# Designing a minibinder against an efflux RND transporter periplasmic adaptor subunit

The target was an efflux RND transporter periplasmic adaptor subunit from Acidobacteriota.

Target sequence: MTKMIPIAVLLLSLAACGHDSGTKTQAAPAKPVPVKALTVMETDVPAVYEAVGTVRARTAATISSRVMGYVRDVRVAVGDRVRTGQLLVTIDSRELEAVYGQAEAARAEAQSAIAEVENSVSAARANLELSQVTFNRMKDLFEKRSISNQEYDEAAARLEVAKANLQMAQSKRTQLAAKVRQADAAVRSAGIVRGYAQITAPFAGVVTEKLVEPGNLAAPGAPLLTLEQAGAYRLEVPVEESRLGSIQSGRPVEVVLEALDRRLQARVSEVVPAIDAASRTFLVKIDLPRMAHVSSGLYGRAVFKTGVRRSIVVPADAVIRRGQVVSVLVASGGVARARLVTVGRGDGDRVEVLTGLLPGERLIYPVPSSVFDGAPVEVQP

Starting binder: SDFPQLFDADGRLQVEFAREVGKDVDGDRFEFALLPGFIVTVTTDDPEVQAAFRRAVRASEAARQ

The two are predicted to dock like this:
Amino acid sequence: MTKMIPIAVLLLSLAACGHDSGTKTQAAPAKPVPVKALTVMETDVPAVYEAVGTVRARTAATISSRVMGYVRDVRVAVGDRVRTGQLLVTIDSRELEAVYGQAEAARAEAQSAIAEVENSVSAARANLELSQVTFNRMKDLFEKRSISNQEYDEAAARLEVAKANLQMAQSKRTQLAAKVRQADAAVRSAGIVRGYAQITAPFAGVVTEKLVEPGNLAAPGAPLLTLEQAGAYRLEVPVEESRLGSIQSGRPVEVVLEALDRRLQARVSEVVPAIDAASRTFLVKIDLPRMAHVSSGLYGRAVFKTGVRRSIVVPADAVIRRGQVVSVLVASGGVARARLVTVGRGDGDRVEVLTGLLPGERLIYPVPSSVFDGAPVEVQP
Amino acid sequence: SDFPQLFDADGRLQVEFAREVGKDVDGDRFEFALLPGFIVTVTTDDPEVQAAFRRAVRASEAARQ
């Protein structure tokens, strides 16, 4: 009967073999490694709220045509930086052609008066010549006592009137010459403007949209370009509705612009009180100081201090990273034990441990190269 | 100033007209008619720029009366 004799002997043999767990620990003993340990304690850490926002220019412009014309040149592309007064677009316009035609008509009108004024001068000069000859004869007769004082005086007066009339006609000729020169200048000025309408940048900035190409018709009110002003930017941050009462103008905030590797302290500049029903957020605006390489569309984070919380903070060097596994070594029962942890925010020297440690545990730090999971250790005083 | 197309060196208005045309979430909106043939529509939430533009609007309205 296998149960009575061979099972009983086998059960005793299996019971003796059940001591094999003690033999597994009989590998060559290793000396405990002296280590230092930190007692894990909770400490106060800043509680923060972070929200992601986008950098926007504070001033933007759309340039639109006022007149109908064909685009001749577009001298910029999207992303180009422009200076104040820089030429962006040229347009040929029928309105400018009409202005030129009006200036030409005014010049033609002034020129048409030339013959009349020249004839007036010629007539006044002929009359002066006659009066001069008459006066010379009367002067000769007067010196010979052949005419009265009255006849002499009348001839002298007529000569003076003729002189004045010639001077008047010459003055009118001079006035017309000035008027013709003024009209010529107006035609030259209008001709320069007729060649193109020059569309220039109203401020220094970046071209954000190009809405026309050479050969396109620019109609009145049609947008041609958009610009954003350089140098004046803000971070626009959608913030959760629940924070509407705590985030207000003047609130301190840290702004992080990761693309620029910049952190800066700022203040909330404006809170837009309208809540977006779809996202349940309100818009917070944070003015940025002038700085190099800022452009519209950069992502930034707004970091608001909301108080303090209790958390475990350890030296960054105490955390062991092997691939995606993050761990620490805890001294327990004379051995180092690997403990899986999750970590949070660090400041370069220290890191927050979110899970995996409890207050009162002994964290091994610094970690000797010879210490690993299961290594015997001796915690030093 | 930052806007030499709007004002000359003496601070006089160089545009045919200026007006405030509205507000939106991005700021106050202004129109400037530049000679010879285009309009610049500017949206700004900068208070200093808004003040300068409102001065231009007042000057434009005074000149038309």

All structures and binding effects below were computed with a model, not measured.

## Step 1: Asp45→Lys

Asp45→Lys was predicted to weaken binding severely. In the starting binder, Asp45 sat in the loop after the third strand, where it formed salt bridges with the target's Arg58, Arg234 and Lys285 and backbone hydrogen bonds with Arg58.

With lysine there, the model could not place the binder reliably. A positive charge facing three basic side chains probably turned attraction into repulsion, which the target's nearby Glu270 evidently did not offset. The starting design remained the template.

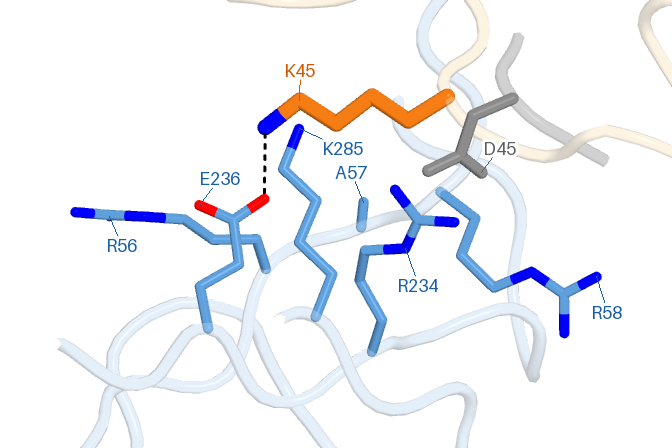
Asp45→Lys beside the target's Arg58, Arg234, Glu236 and Lys285, with the old side chain in gray, the new one in orange and target residues in blue. Here and below, any dashes link polar atoms that lie close in one sampled model; some don't hold up in repeat predictions, and the text doesn't count them.

## Step 2: Pro36→Ser + Ile39→Phe

The predicted effect of Pro36→Ser + Ile39→Phe was positive. Ile39, in the binder's third strand, had paired its backbone with the target's Ser64 and rested against Arg66. Phenylalanine kept that pairing and covered Ser64, Ser65 and Arg66, as a broad, flat ring can. In the preceding loop, Pro36 had lain against the target's Leu96, Val193 and Ala197, whereas serine only grazed Gly195 and Tyr196.

The backbone hydrogen bond to the target's Arg66 shifted from the binder's Gly37 to Leu34, and the binder's Phe38 gained contact with Thr200 on the target. Wider packing may explain the gain, although neither replacement was tested alone. Both entered the template.

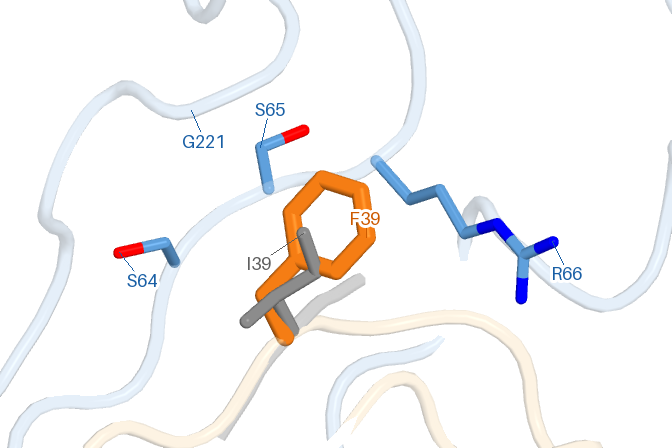
Ile39→Phe with the target's Ser64, Ser65, Arg66 and Gly221.

## Step 3: Gly37→Ile + Asp45→Ser

Gly37→Ile + Asp45→Ser was inferior to the template by the score. At the start of the binder's third strand, glycine had made little contact. Isoleucine packed against the target's Ala197 and took over the backbone bond to Arg66 from the binder's Leu34.

Ser45 kept a backbone pairing with the target's Arg58 and hydrogen-bonded to Arg234, but all three salt bridges disappeared. Their loss plausibly outweighed the added packing, though the isoleucine may have had a cost of its own. Neither replacement was kept.

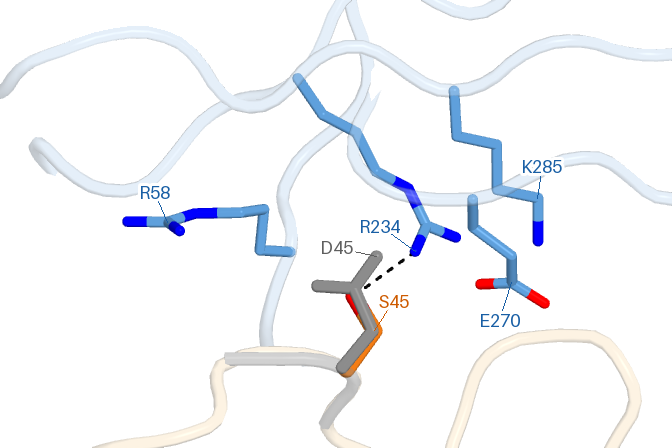
Asp45→Ser with the target's Arg58, Arg234, Glu270 and Lys285.

## Step 4: Glu16→Asn + Asp45→Asn

Glu16→Asn + Asp45→Asn was predicted to be strongly deleterious. Glu16, in the binder's first strand, traded its salt bridge with the target's Arg66 for a hydrogen bond. Asn45 still lay against the target's Arg58 and Arg234, but without ionic pairing.

Asparagine is nearly the same shape as aspartate, so the result suggested that charge mattered, at one position or both. New salt bridges from the binder's Asp2 to Arg290 and Asp46 to Arg58 did not rescue the design, and the template stood.

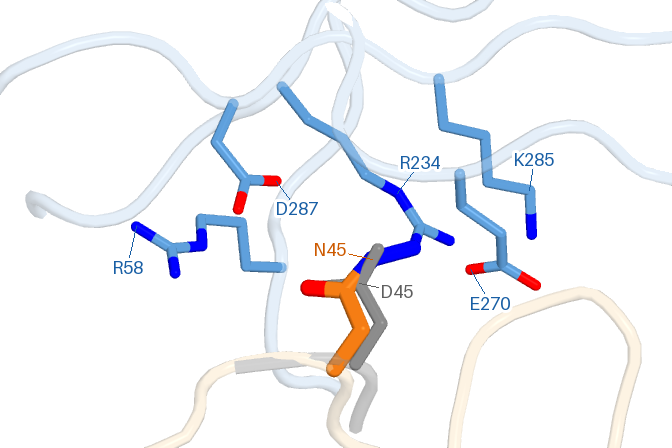
Asp45→Asn among the target's Arg58, Arg234, Glu270, Lys285 and Asp287.

## Step 5: Arg19→Glu

Arg19→Glu had a large negative predicted effect. This position in the binder's first strand had made no consistent contact, and glutamate gave it a salt bridge with the target's Arg66.

Elsewhere, the binder's Asp45 lost its salt bridge and one backbone hydrogen bond to the target's Arg58 and moved near the like-charged Glu236, while neighboring Asp46 paired with Arg58. The binder's Val25 also lost its backbone bond to the target's Lys285. The new ion pair may have pulled the binder out of a better arrangement. Arg19 was retained.

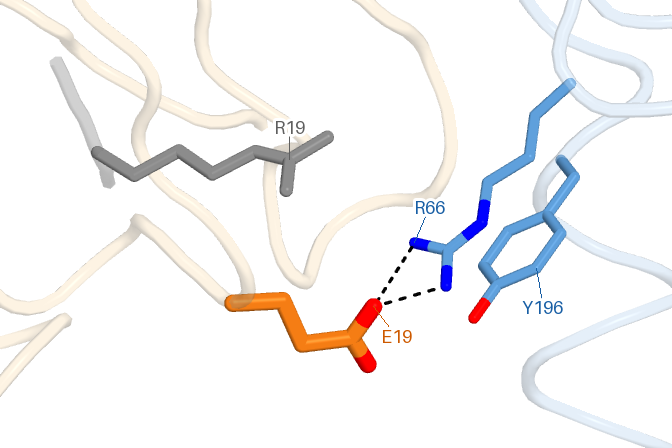
Arg19→Glu near the target's Arg66 and Tyr196, with the old binder superimposed on the new pose.

## Step 6: Leu34→Phe

Leu34→Phe was predicted to be neutral. Leu34, in the binder's second strand, had reached the target's Arg66 through a backbone hydrogen bond, while phenylalanine made no lasting contact.

The binder's Val25 lost its bond to the target's Lys285, which instead formed a salt bridge with the binder's Asp28, and the binder's Glu16 gained a hydrogen bond to Tyr196. These gains and losses may have roughly canceled. The template kept leucine.

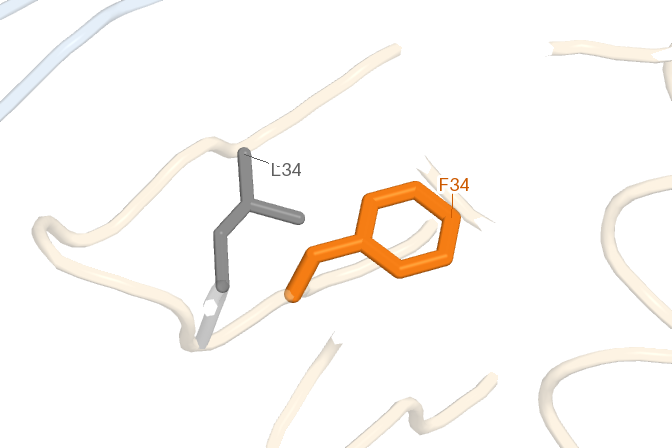
Leu34→Phe with the old binder superimposed on the new pose and no target residue near enough to draw.

## Step 7: Pro4→His + Gln5→Trp

Pro4→His + Gln5→Trp left the score essentially unchanged. In the binder's N-terminal loop, histidine gave up proline's contact with the target's Thr84. Tryptophan lay against the target's Pro202, as glutamine had in the template, so the much larger side chain found no additional partner. Neither replacement was carried forward.

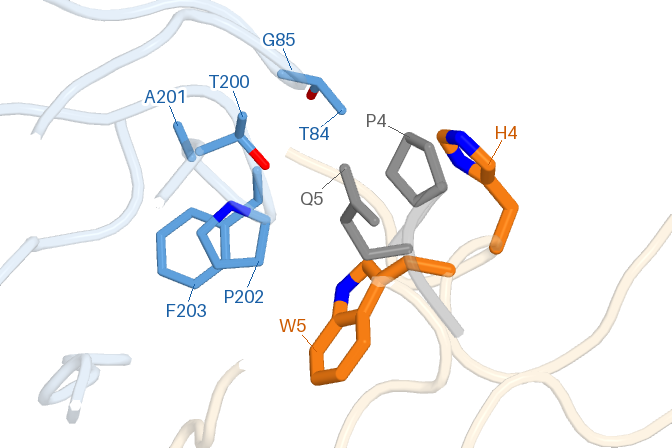
Pro4→His + Gln5→Trp near the target's Thr84, Thr200, Pro202 and Phe203.

## Step 8: Val40→Ala + Asp45→Asn

Val40→Ala + Asp45→Asn was far inferior by the score. Val40, in the binder's third strand, had packed against the target's Pro202. The shorter alanine lost that contact and only brushed Thr62 and Ile63, although the binder's Phe38 now reached Pro202.

Asn45 hydrogen-bonded to the target's Arg234 and Glu236 but again made no salt bridges, and the binder's Asp46 again paired with Arg58. Lost charge, lost hydrophobic packing or both could have been responsible. The template was unchanged.

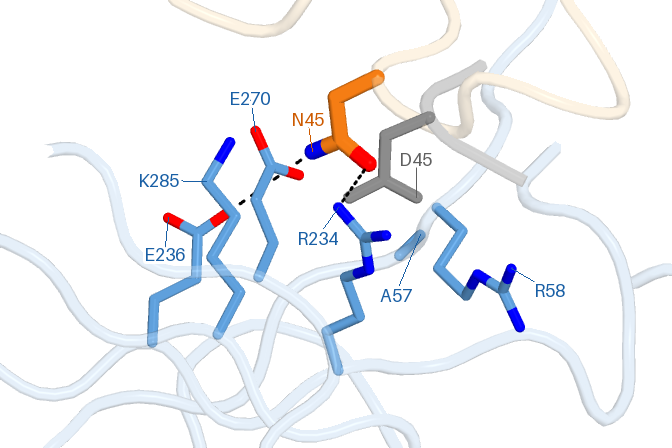
Asp45→Asn with the target's Arg58, Arg234, Glu236, Glu270 and Lys285.

## Step 9: Val25→Leu + Val40→Asp

Val25→Leu + Val40→Asp was predicted to weaken binding sharply, and no dependable pose emerged. In the template, the binder's loop residue Val25 made a backbone bond to the target's Lys285, and Val40 sat against Pro202.

Leucine is a fairly conservative replacement, whereas aspartate favors strands poorly and is costly to bury against a nonpolar ring. That made position 40 the likelier cause, though the two effects were not separated. Both valines stayed.

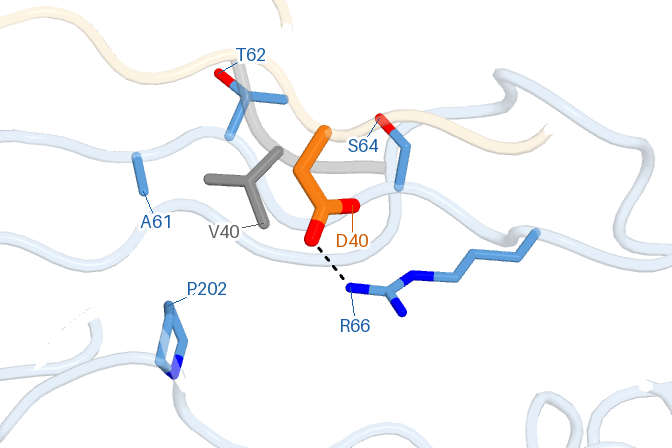
Val40→Asp with the target's Ala61, Thr62, Ser64, Arg66 and Pro202.

## Step 10: Ala33→Trp + Thr44→Glu

The predicted effect of Ala33→Trp + Thr44→Glu was strongly negative, with the binder's placement again uncertain. Ala33, in the binder's second strand, had only skimmed the target's Arg66. Thr44, at the end of the third, had packed against the target's Thr59 and hydrogen-bonded to both it and the Arg58 backbone.

Glutamate probably could not reproduce threonine's short-range bonds, and tryptophan may have crowded its surroundings. Without a reliable pose, neither explanation could be checked. Both replacements were dropped.

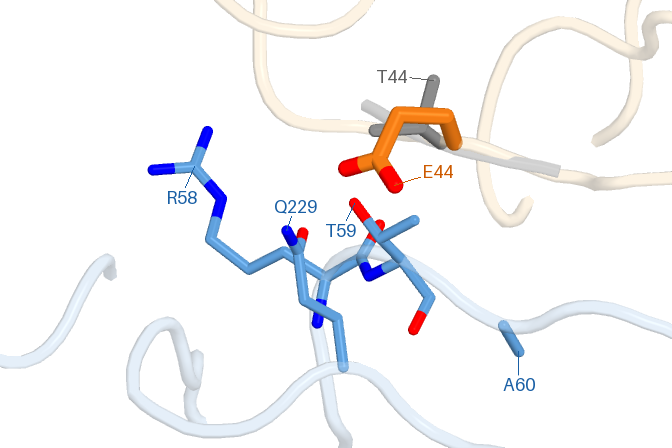
Thr44→Glu near the target's Arg58, Thr59, Ala60 and Gln229, with the variant superimposed on the earlier design's pose.

## Step 11: Phe39→Glu + Asp45→Met

Phe39→Glu + Asp45→Met was predicted to be deleterious. The binder's Glu39 preserved the backbone pairing with the target's Ser64 and still touched Arg66, but it formed no salt bridge and lost the ring's packing on Ser64 and Ser65.

Met45 lay along the target's Arg58 and Arg234 with no charge to complement them. Either loss could explain the decline, which a new salt bridge from the binder's Asp46 to Arg58 did not prevent. The template remained that of step 2.

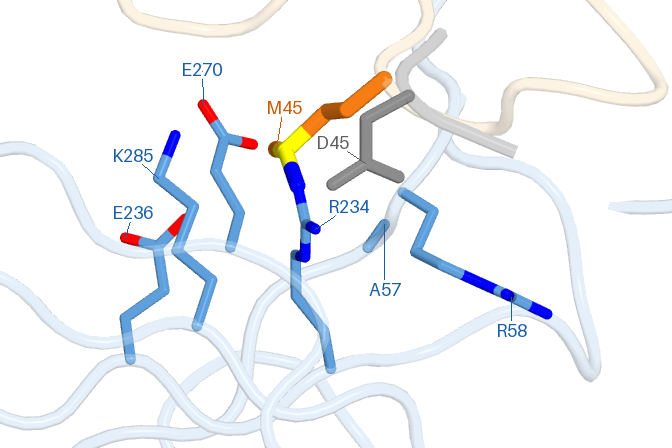
Asp45→Met with the target's Arg58, Arg234, Glu236, Glu270 and Lys285.

## Step 12: Gln5→Phe

Gln5→Phe was predicted to strengthen binding. Glutamine in the binder's N-terminal loop had touched the target's Pro202. Phenylalanine packed against both Pro202 and Phe203, while the binder's Phe3 gave up its own contact with Phe203.

An aromatic ring suits such a nonpolar patch. However, tryptophan had not reached Phe203 in step 7, where position 4 also changed, so the benefit probably depended on fit as well as hydrophobicity. Phe5 joined the template.

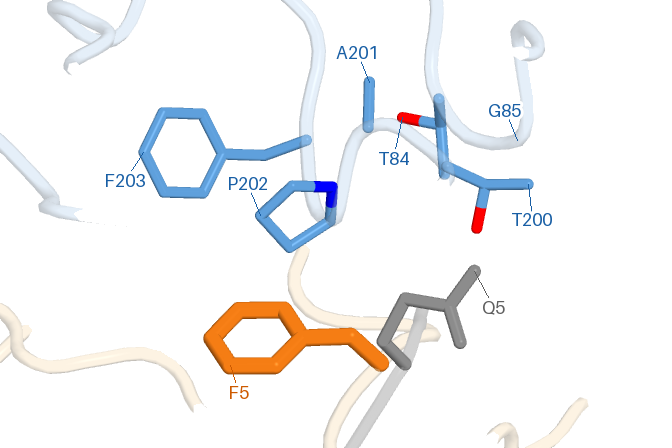
Gln5→Phe near the target's Thr84, Thr200, Pro202 and Phe203.

## Step 13: Asp26→Gln

Asp26→Gln made no appreciable difference to predicted binding. The binder's loop aspartate had formed a salt bridge with the target's Arg234 while sitting close to the acidic Glu236. Glutamine made only glancing contact with Glu236 and Lys285. Removing an attraction and a repulsion together may have left the balance even. Asp26 was kept.

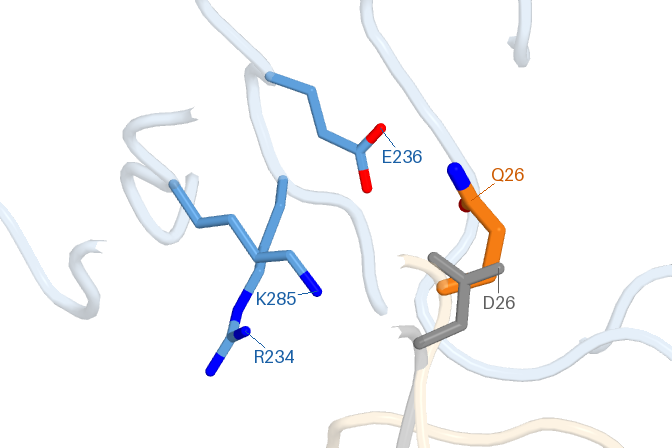
Asp26→Gln with the target's Arg234, Glu236 and Lys285.

## Step 14: Glu16→Gln + Asp46→Arg

Glu16→Gln + Asp46→Arg was about level with the template by the score. The binder's Gln16 held the target's Arg66 through a hydrogen bond instead of a salt bridge. Loop residue Arg46 touched the target's Arg58 as aspartate had, and also packed against Ala232 and hydrogen-bonded to Gln229. The binder's Phe3 picked up contacts too.

Either these changes offset one another or neither charge mattered much. The latter would point to position 45 as the main problem in step 4. The pair was not adopted.

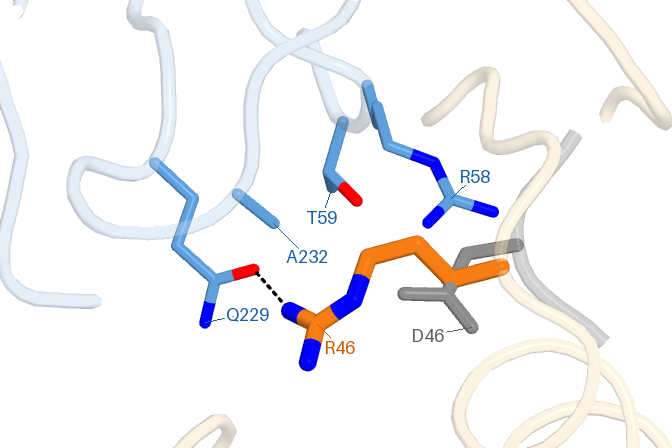
Asp46→Arg with the target's Arg58, Thr59, Gln229 and Ala232.

## Step 15: Pro4→Glu

The predicted effect of Pro4→Glu was negligible. The binder's proline had rested on the target's Thr84, which glutamate scarcely reached. Together with step 7, this suggested that the contact contributed little. Pro4 stayed in the template.

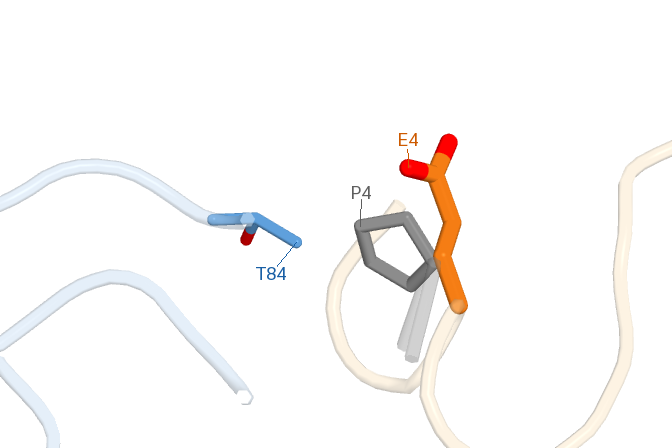
Pro4→Glu beside the target's Thr84.

## The final design

The best design was the template from step 12, carrying Gln5→Phe + Pro36→Ser + Ile39→Phe. It was far superior to the starting binder by the score, and its interface was modeled with confidence.

Final binder: SDFPFLFDADGRLQVEFAREVGKDVDGDRFEFALLSGFFVTVTTDDPEVQAAFRRAVRASEAARQ

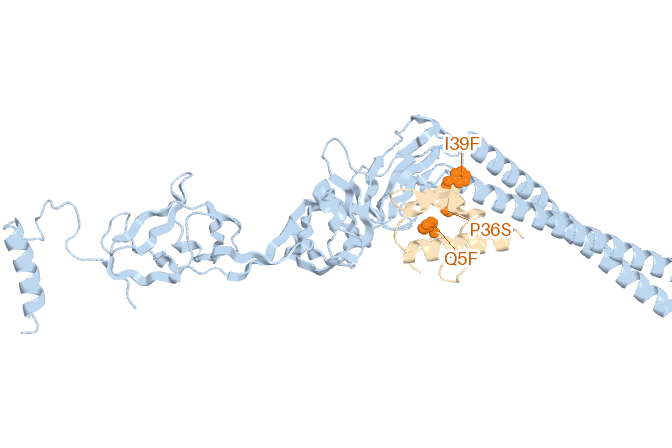
The final complex, with the target in pale blue, the binder in pale orange and side chains that differ from the start as orange spheres.

## What the predictions favor on this target

The modeled interface was built on strand pairing, with the backbones of binder residues 39, 41, 43 and 45 bonded to the target's Ser64, Thr62, Ala60 and Arg58. At one end, the predictions favored aspartate at binder position 45, facing the target's Arg58 and Arg234. Every variant that replaced it fared worse, although only lysine was tested alone.

Nonpolar side chains were favored around the target's Pro202 and Phe203: phenylalanine at binder position 5 and, on evidence from paired replacements, valine at 40. Paired replacements also supported Phe39 over the target's Ser64 to Arg66, together with Ser36, and a compact hydrogen-bonding threonine at 44. The binder's Phe38 packed against the target's Ile63, Ile199 and Thr200 but was never varied.

Binder positions 4, 26 and 34, and 16 and 46 together, tolerated the replacements tried without gaining from them. The predictions argued against reversing or removing the charge at 45, shrinking or charging position 40, and placing glutamate at 19, where a new salt bridge came with the loss of established contacts.